# Nanobody design against a bacterial GIY-YIG domain protein

The site on this bacterial GIY-YIG domain-containing protein mixes exposed aromatic and leucine side chains with acidic residues and the backbone of a strand. A binder has to cover the greasy patches while satisfying the polar groups between them, here mostly with a nanobody's CDR3 loop.

Target sequence: MANRTYYVYLLSNKSGSVLYVGVTNDLQRRVLEHKSGYNPGSFTSRYKVHKLVWWEELPSPEEAIAREKQLKGGSRARKVQLIQAHNPQWLDLSQGWYD

Starting nanobody: QVQLVESGGGSVQAGGSLRLSCAASGNISGISIMGWFRQAPGKEREGVAALDTASGSTYYADSVKGRFTVSLDNAKNTVYLQMNSLKPEDTALYYCAALFGRGRLSEEVFRFFAYWGQGTQVTVSA

Predicted complex (target, then binder):
Amino acid sequence: MANRTYYVYLLSNKSGSVLYVGVTNDLQRRVLEHKSGYNPGSFTSRYKVHKLVWWEELPSPEEAIAREKQLKGGSRARKVQLIQAHNPQWLDLSQGWYD
Amino acid sequence: QVQLVESGGGSVQAGGSLRLSCAASGNISGISIMGWFRQAPGKEREGVAALDTASGSTYYADSVKGRFTVSLDNAKNTVYLQMNSLKPEDTALYYCAALFGRGRLSEEVFRFFAYWGQGTQVTVSA
């Protein structure tokens, strides 16, 4: 039985004015792809939305997909509340991952 | 800014004990997991122990289970690593680190630590 770990995450641009919701089974690789501009036509590449400001591990793909949809369908204010509960300084939570 | 400062390293003979400390300061309110890592000469840095700061739950690498204990003093914002029954293979530079995400305690959690101290040396002689 495959034990895959799933993550839902929020990226922001430098100022925090733009937020992006994503889901992945390899958070380190996906965040690196966003930061490096691996997909140059993507929203996150065009708008420099690559600071990791929140993430959550989920036990199943179904729960992760549901959580992603909930966040995408929700308000900006709700996403900001999630970020500020555990990252009130809007730090890049991936600092040091790629050193 | 998050600052982590390790202390308590030193030299000890095999079978001995040491207690490492890691004092956290700065923007620490969002830290969800504190961890200890080590790096022996010529080897990659490896995770040793992790502690969930809210629940107090812990995780240990297999190589240290039953010998090492991680604990937290919330009043001092300090995490400890009690190292007992030390072996020469425990010789390494030991680092404290912090994680701000909402990960679960498992071997995979060691991949997500973001903020690191400068390290404290532990040397165990035969």

All structures and outcomes are model predictions, and experiments might show different effects on binding. Numbering runs sequentially along each chain and follows no antibody scheme. Mutated residues always belong to the binder, and the residues they contact belong to the target.

## 1. R102I

R102 in CDR3 pairs its backbone with the target's W55 and E57 and rests against E56. With isoleucine here, the design is expected to be a weaker binder than the start. The model cannot place it reliably, so the cause is unclear.

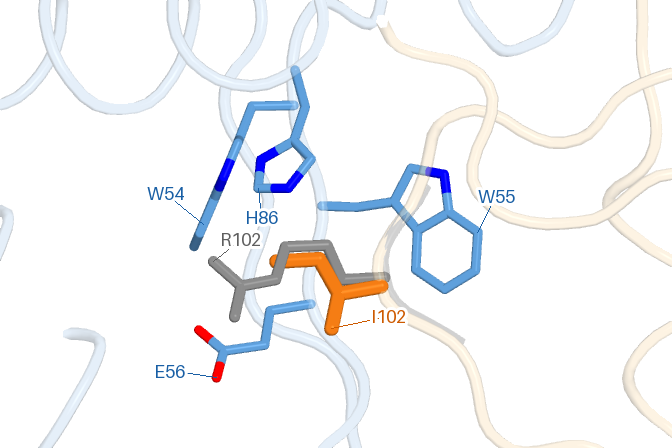
R102I near target W54, W55, E56 and H86, with the old side chain gray, the new one orange and target residues blue. Throughout, dashed lines are the polar contacts of just the one model drawn; the description keeps to bonds found in a majority of the models.

## 2. N27T, R102S, F112Y

N27 in CDR1 touches the target's Q89, and R102 lies along the strand. F112 in CDR3 nestles among Y7, L27, Q28, W55 and W97, with a backbone hydrogen bond to W97. The design scores far below the start. No dependable complex emerges, and no single mutation can be blamed.

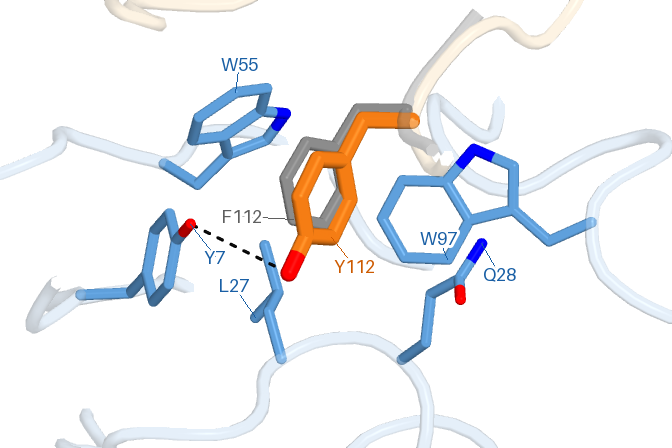
F112Y among target Y7, L27, Q28, W55 and W97.

## 3. G103L, F112Y

G103 in CDR3 only grazes the target's W55 and E57, while F112 occupies the largely aromatic pocket. This design is expected to be a stronger binder, and both mutations carry forward.

L103 lies against W55 and E57, Y112 adds a hydrogen bond to Y7, and the binder's R104 gains a salt bridge to E57. Filling the space beside the tryptophan plausibly helps, but the two mutations are not separated.

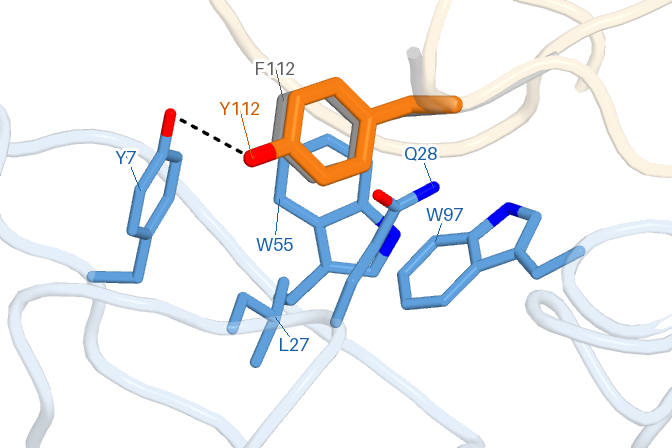
F112Y with target Y7, L27, Q28, W55 and W97.

## 4. R111L

R111 in CDR3 leans on the target's Q28 and hydrogen-bonds to it through both side chain and backbone. The leucine design scores below the best design so far. Only the backbone bond survives, suggesting that this polar spot suits a long, polar side chain.

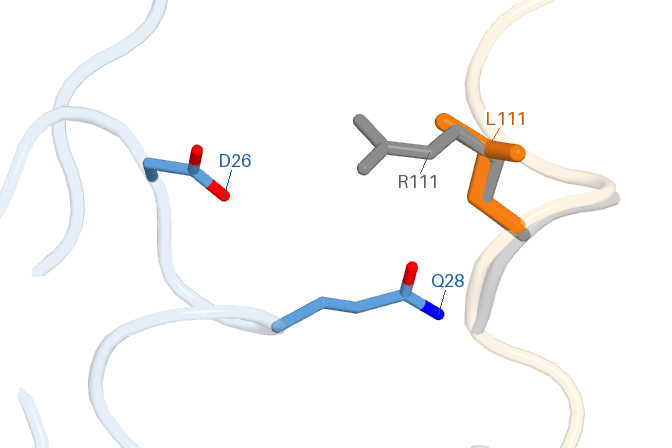
R111L beside target D26 and Q28.

## 5. F100S, L103N, Y112N

These CDR3 residues cover hydrophobic surface: F100 meets the target's L91 and L93, L103 meets W55 and E57, and Y112 fills the pocket. A far weaker binder is expected. The model finds no convincing arrangement, probably because small polar side chains cannot replace so much nonpolar contact.

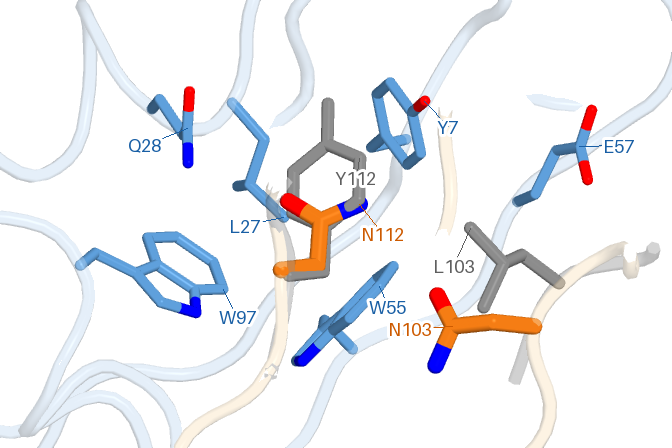
Y112N and L103N overlaid on the earlier pose, with target Y7, L27, Q28, W55, E57 and W97.

## 6. E108R

E108 in CDR3 has no lasting contact with the target. Reversing its charge gives a design that scores above the best design so far, and R108 is kept.

The arginine reaches the target's T5 and forms a salt bridge with E57, although the binder's R111 no longer leans on Q28. The likely gain comes from placing a positive charge, instead of a negative one, near an acidic residue.

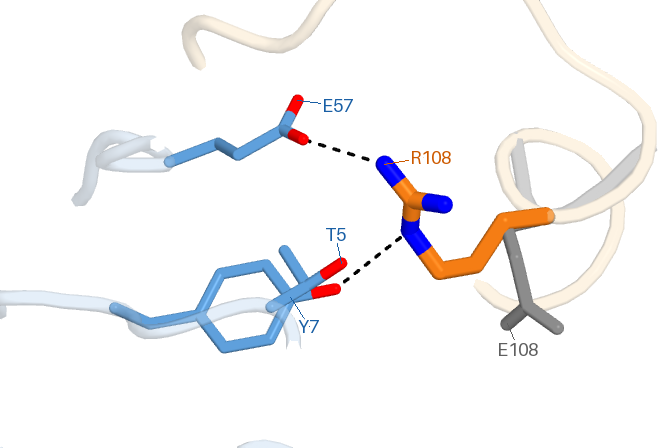
E108R near target T5, Y7 and E57.

## 7. R108Q, F113L

R108 touches the target's T5 and pairs with E57, while F113 only brushes G96 and W97. The design is expected to be a weaker binder.

Q108 loses hold of the target and L113 just skims W97, though the binder's Y115 gains a backbone bond to Q95. Losing the salt bridge is a plausible cause, but F113L may contribute.

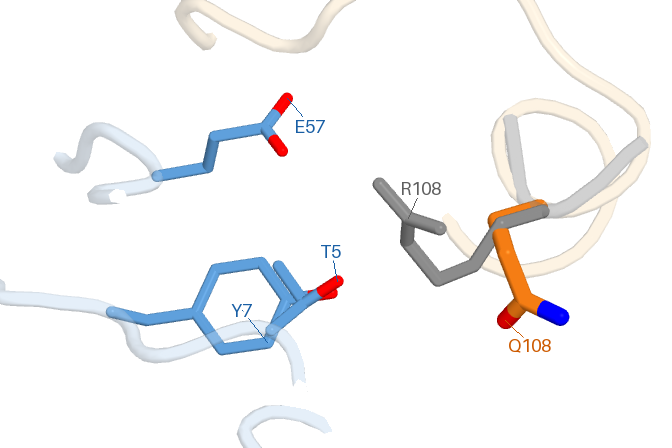
R108Q near target T5, Y7 and E57.

## 8. R102I, L103D, Y112F

R102 pairs with the strand and now touches the target's H86 as well as E56. L103 covers W55 and E57, and Y112 hydrogen-bonds to Y7. The result scores far below the best design so far.

Its placement is too uncertain to read contacts from. Aspartate beside a tryptophan and a glutamate is a chemical suspect, though it is not tested alone.

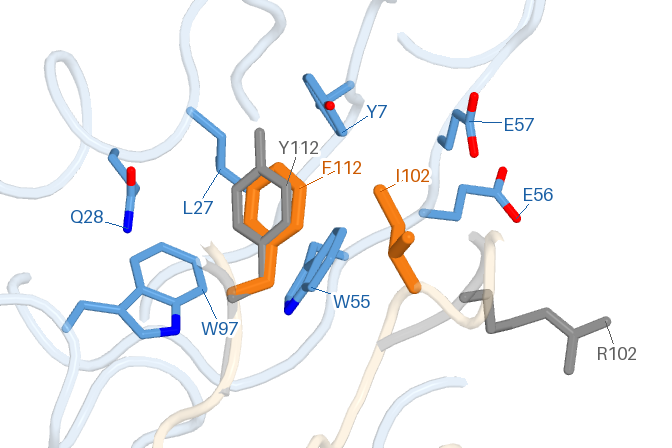
R102I and Y112F overlaid on the earlier pose, with target Y7, L27, Q28, W55, E56, E57 and W97.

## 9. R111T, Y115L

R111 now holds the target's Q28 by its backbone only. Y115, at the end of CDR3, hydrogen-bonds to the backbone of D92 and rests on Q95. Together the mutations give what is expected to be a weaker binder. T111 touches Q28 without the backbone bond, and L115 hardly reaches Q95, so either loss could matter.

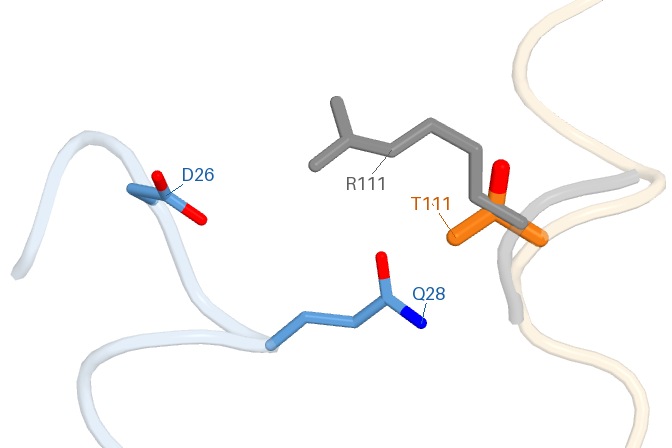
R111T beside target D26 and Q28.

## 10. Y115L

Here only Y115, the partner of the target's D92 and Q95, changes. The design scores below the best design so far. Leucine loses the bond to D92 and most of the contact with Q95, so the tyrosine's reach and hydroxyl appear useful.

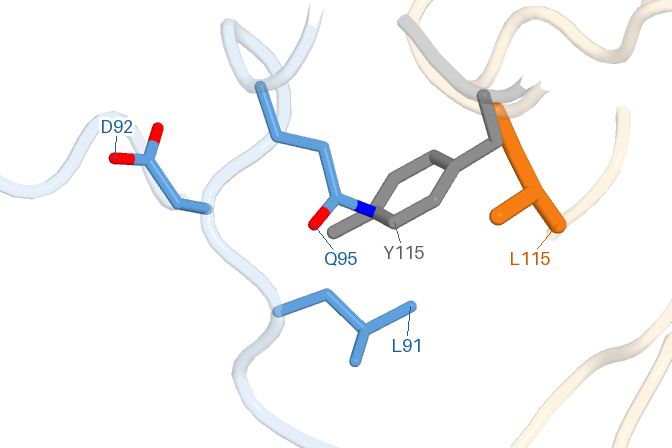
Y115L near target L91, D92 and Q95.

## 11. F100M, R111I

F100 covers the target's L91 and L93, and R111 makes its backbone bond to Q28. A weaker binder is expected from this pair.

M100 still touches both leucines and shows a backbone bond to W55, while I111 keeps its bond and lies against Q28. These contacts do not explain the drop.

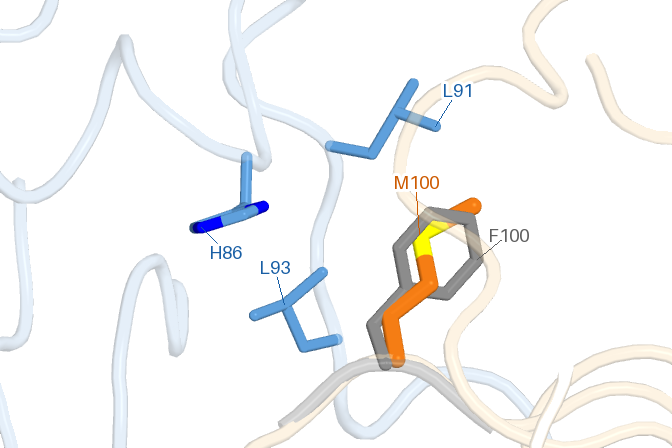
F100M near target H86, L91 and L93.

## 12. N27H

The binder's N27 rests against the target's Q89 and L91. With histidine, the design scores about level with the best design so far and is not adopted. H27 touches the same residues, suggesting some tolerance at this position.

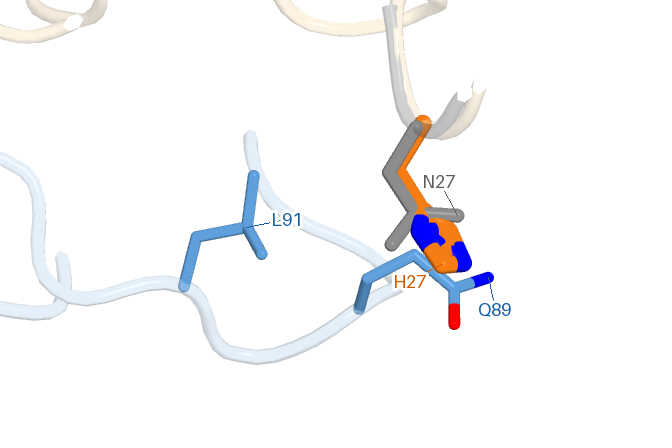
N27H beside target Q89 and L91.

## 13. S55D, R102I, Y112F

The binder's S55 in CDR2 makes no persistent target contact. R102 pairs with the strand and touches E56 and H86, and Y112 sits in the pocket, bonded to Y7. This design is expected to be a stronger binder, and all three mutations carry forward.

I102 keeps the backbone pairing and adds contact with the target's W54. F112 fills the pocket without the bond to Y7, and D55 stays clear of the target. Extra hydrophobic contact may help, but R102I fares worse alone in design 1, so any benefit seems to depend on context. Design 8 shares two of these mutations, which strengthens the suspicion against L103D.

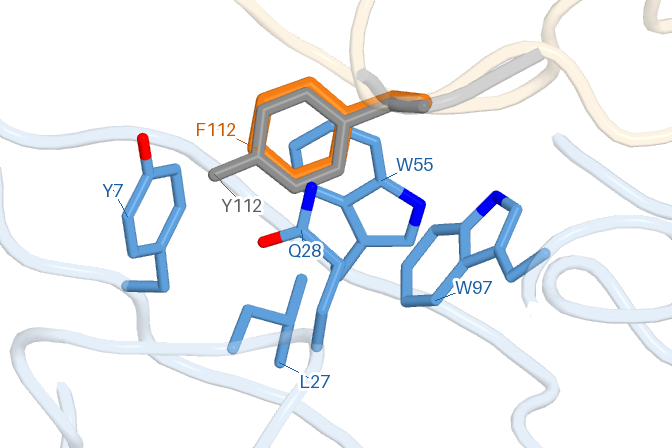
Y112F among target Y7, L27, Q28, W55 and W97.

## 14. S29P, M34L, D52S

S29 in CDR1 brushes the target's P88, while M34 in CDR1 and D52 in CDR2 have no stable partners there. The design scores below the best design so far.

P29 settles against P88, and L34 and S52 remain uninvolved. The binder's F100 trades its backbone bond to W55 for one to H86, N27 leaves L91, and R104 loses its salt bridge to E57. The mutations may act indirectly, by shifting the loops.

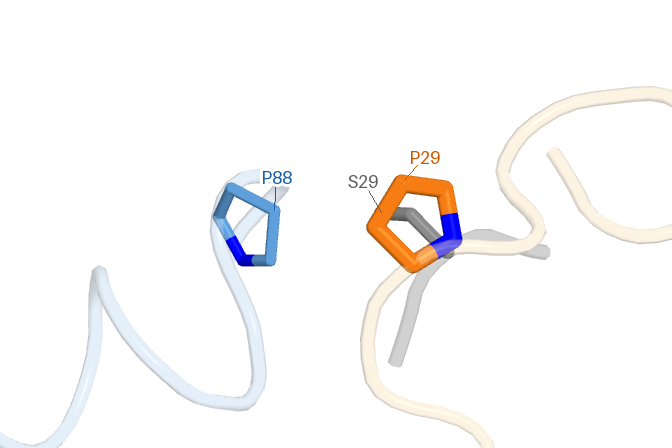
S29P beside target P88.

## 15. R104T

R104 in CDR3 forms a salt bridge with the target's E57. The threonine design is expected to be a weaker binder. T104 offers E57 only a backbone hydrogen bond, and the binder's R108 loses a hydrogen bond to T5. Positive charge here probably helps.

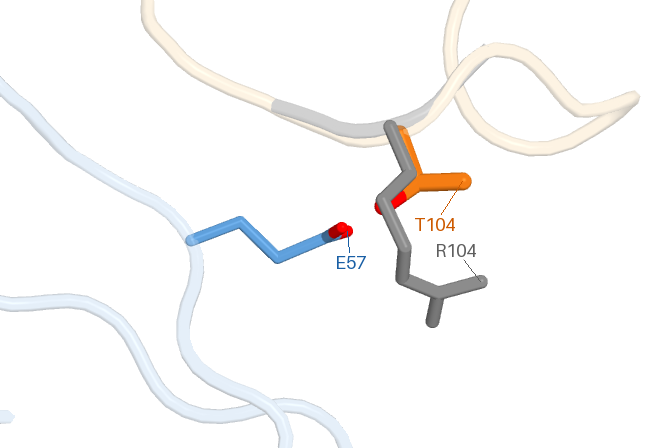
R104T beside target E57.

## 16. L99W, I102T

L99 in CDR3 just reaches the target's W55, while I102 pairs with the strand and contacts W54, E56 and H86. This pair scores far below the best design so far, with no trustworthy complex. Tryptophan may crowd the loop, or threonine may cover too little nonpolar surface.

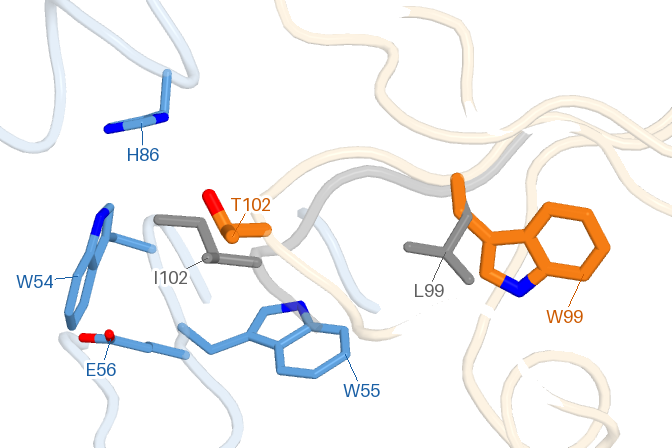
I102T and L99W overlaid on the earlier pose, with target W54, W55, E56 and H86.

## 17. S29P, V109A

S29 lightly touches the target's P88, and V109 in CDR3 has no regular target contact. Predicted binding is essentially unchanged, and neither mutation is kept.

Neither new residue engages the target. The binder's N27 gains contact with P88, while R104 loses its salt bridge and R108 its bond to T5. Such losses evidently do not always lower the score.

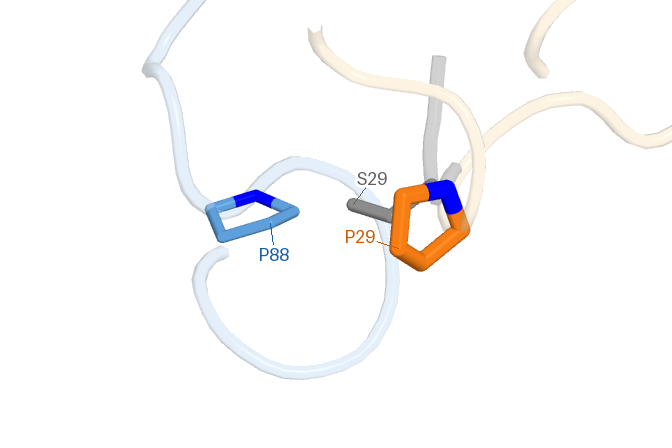
S29P near target P88.

## 18. S29P, D52S, R104T

S29 skims the target's P88, D52 has no fixed partner, and R104 pairs with E57. The combination is expected to be a weaker binder.

P29 and S52 stay off the target, and T104 makes only a backbone bond to E57. The binder also loses F100's backbone bond to W55 and R108's bond to T5. R104T, unfavorable alone, could account for the decline.

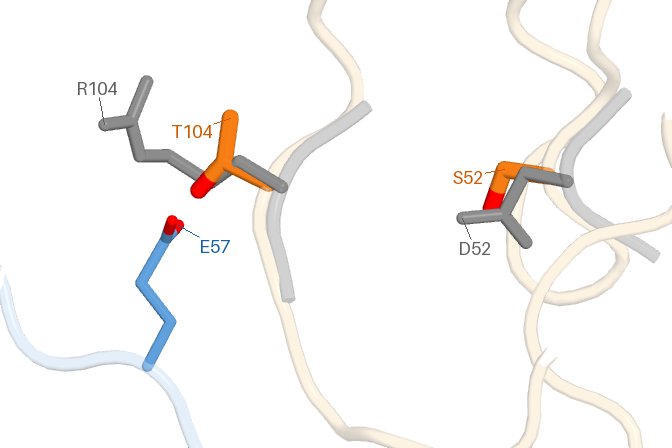
R104T and D52S, with target E57.

## What this target wants from a binder

The best overall is design 13, which differs from the start by S55D, R102I, G103L and E108R. It is expected to be a far stronger binder than the start, with moderate confidence in its modelled interface.

Final sequence: QVQLVESGGGSVQAGGSLRLSCAASGNISGISIMGWFRQAPGKEREGVAALDTADGSTYYADSVKGRFTVSLDNAKNTVYLQMNSLKPEDTALYYCAALFGILRLSERVFRFFAYWGQGTQVTVSA

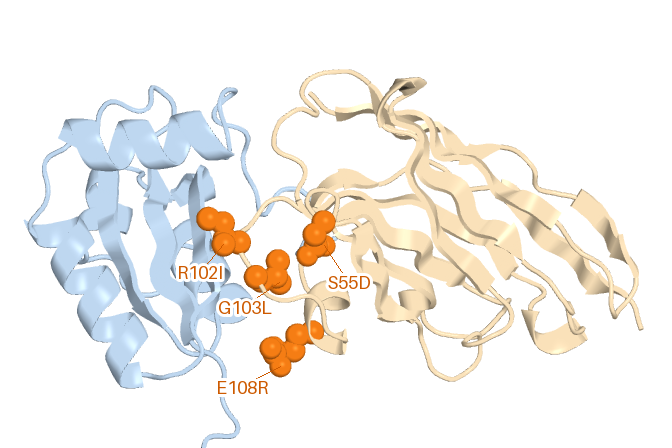
The final complex, with the target pale blue, the binder pale orange and side chains that differ from the start as orange spheres.

The predictions favor a CDR3 that pairs its backbone with the target's W55 and E57 at position 102, where isoleucine suits the final context. They favor hydrophobic cover around this pairing: phenylalanine at 100 over L91 and L93, leucine at 103 against W55, and phenylalanine or tyrosine at 112 in the pocket lined by Y7, L27, W55 and W97.

Among polar contacts, they favor arginines at 104 and 108 facing the target's E57, arginine at 111 beside Q28, and tyrosine at 115 reaching the backbone of D92. They disfavor removing those arginines or that tyrosine. The largest predicted losses all involve combinations that put small polar or acidic side chains at 100, 102, 103 or 112.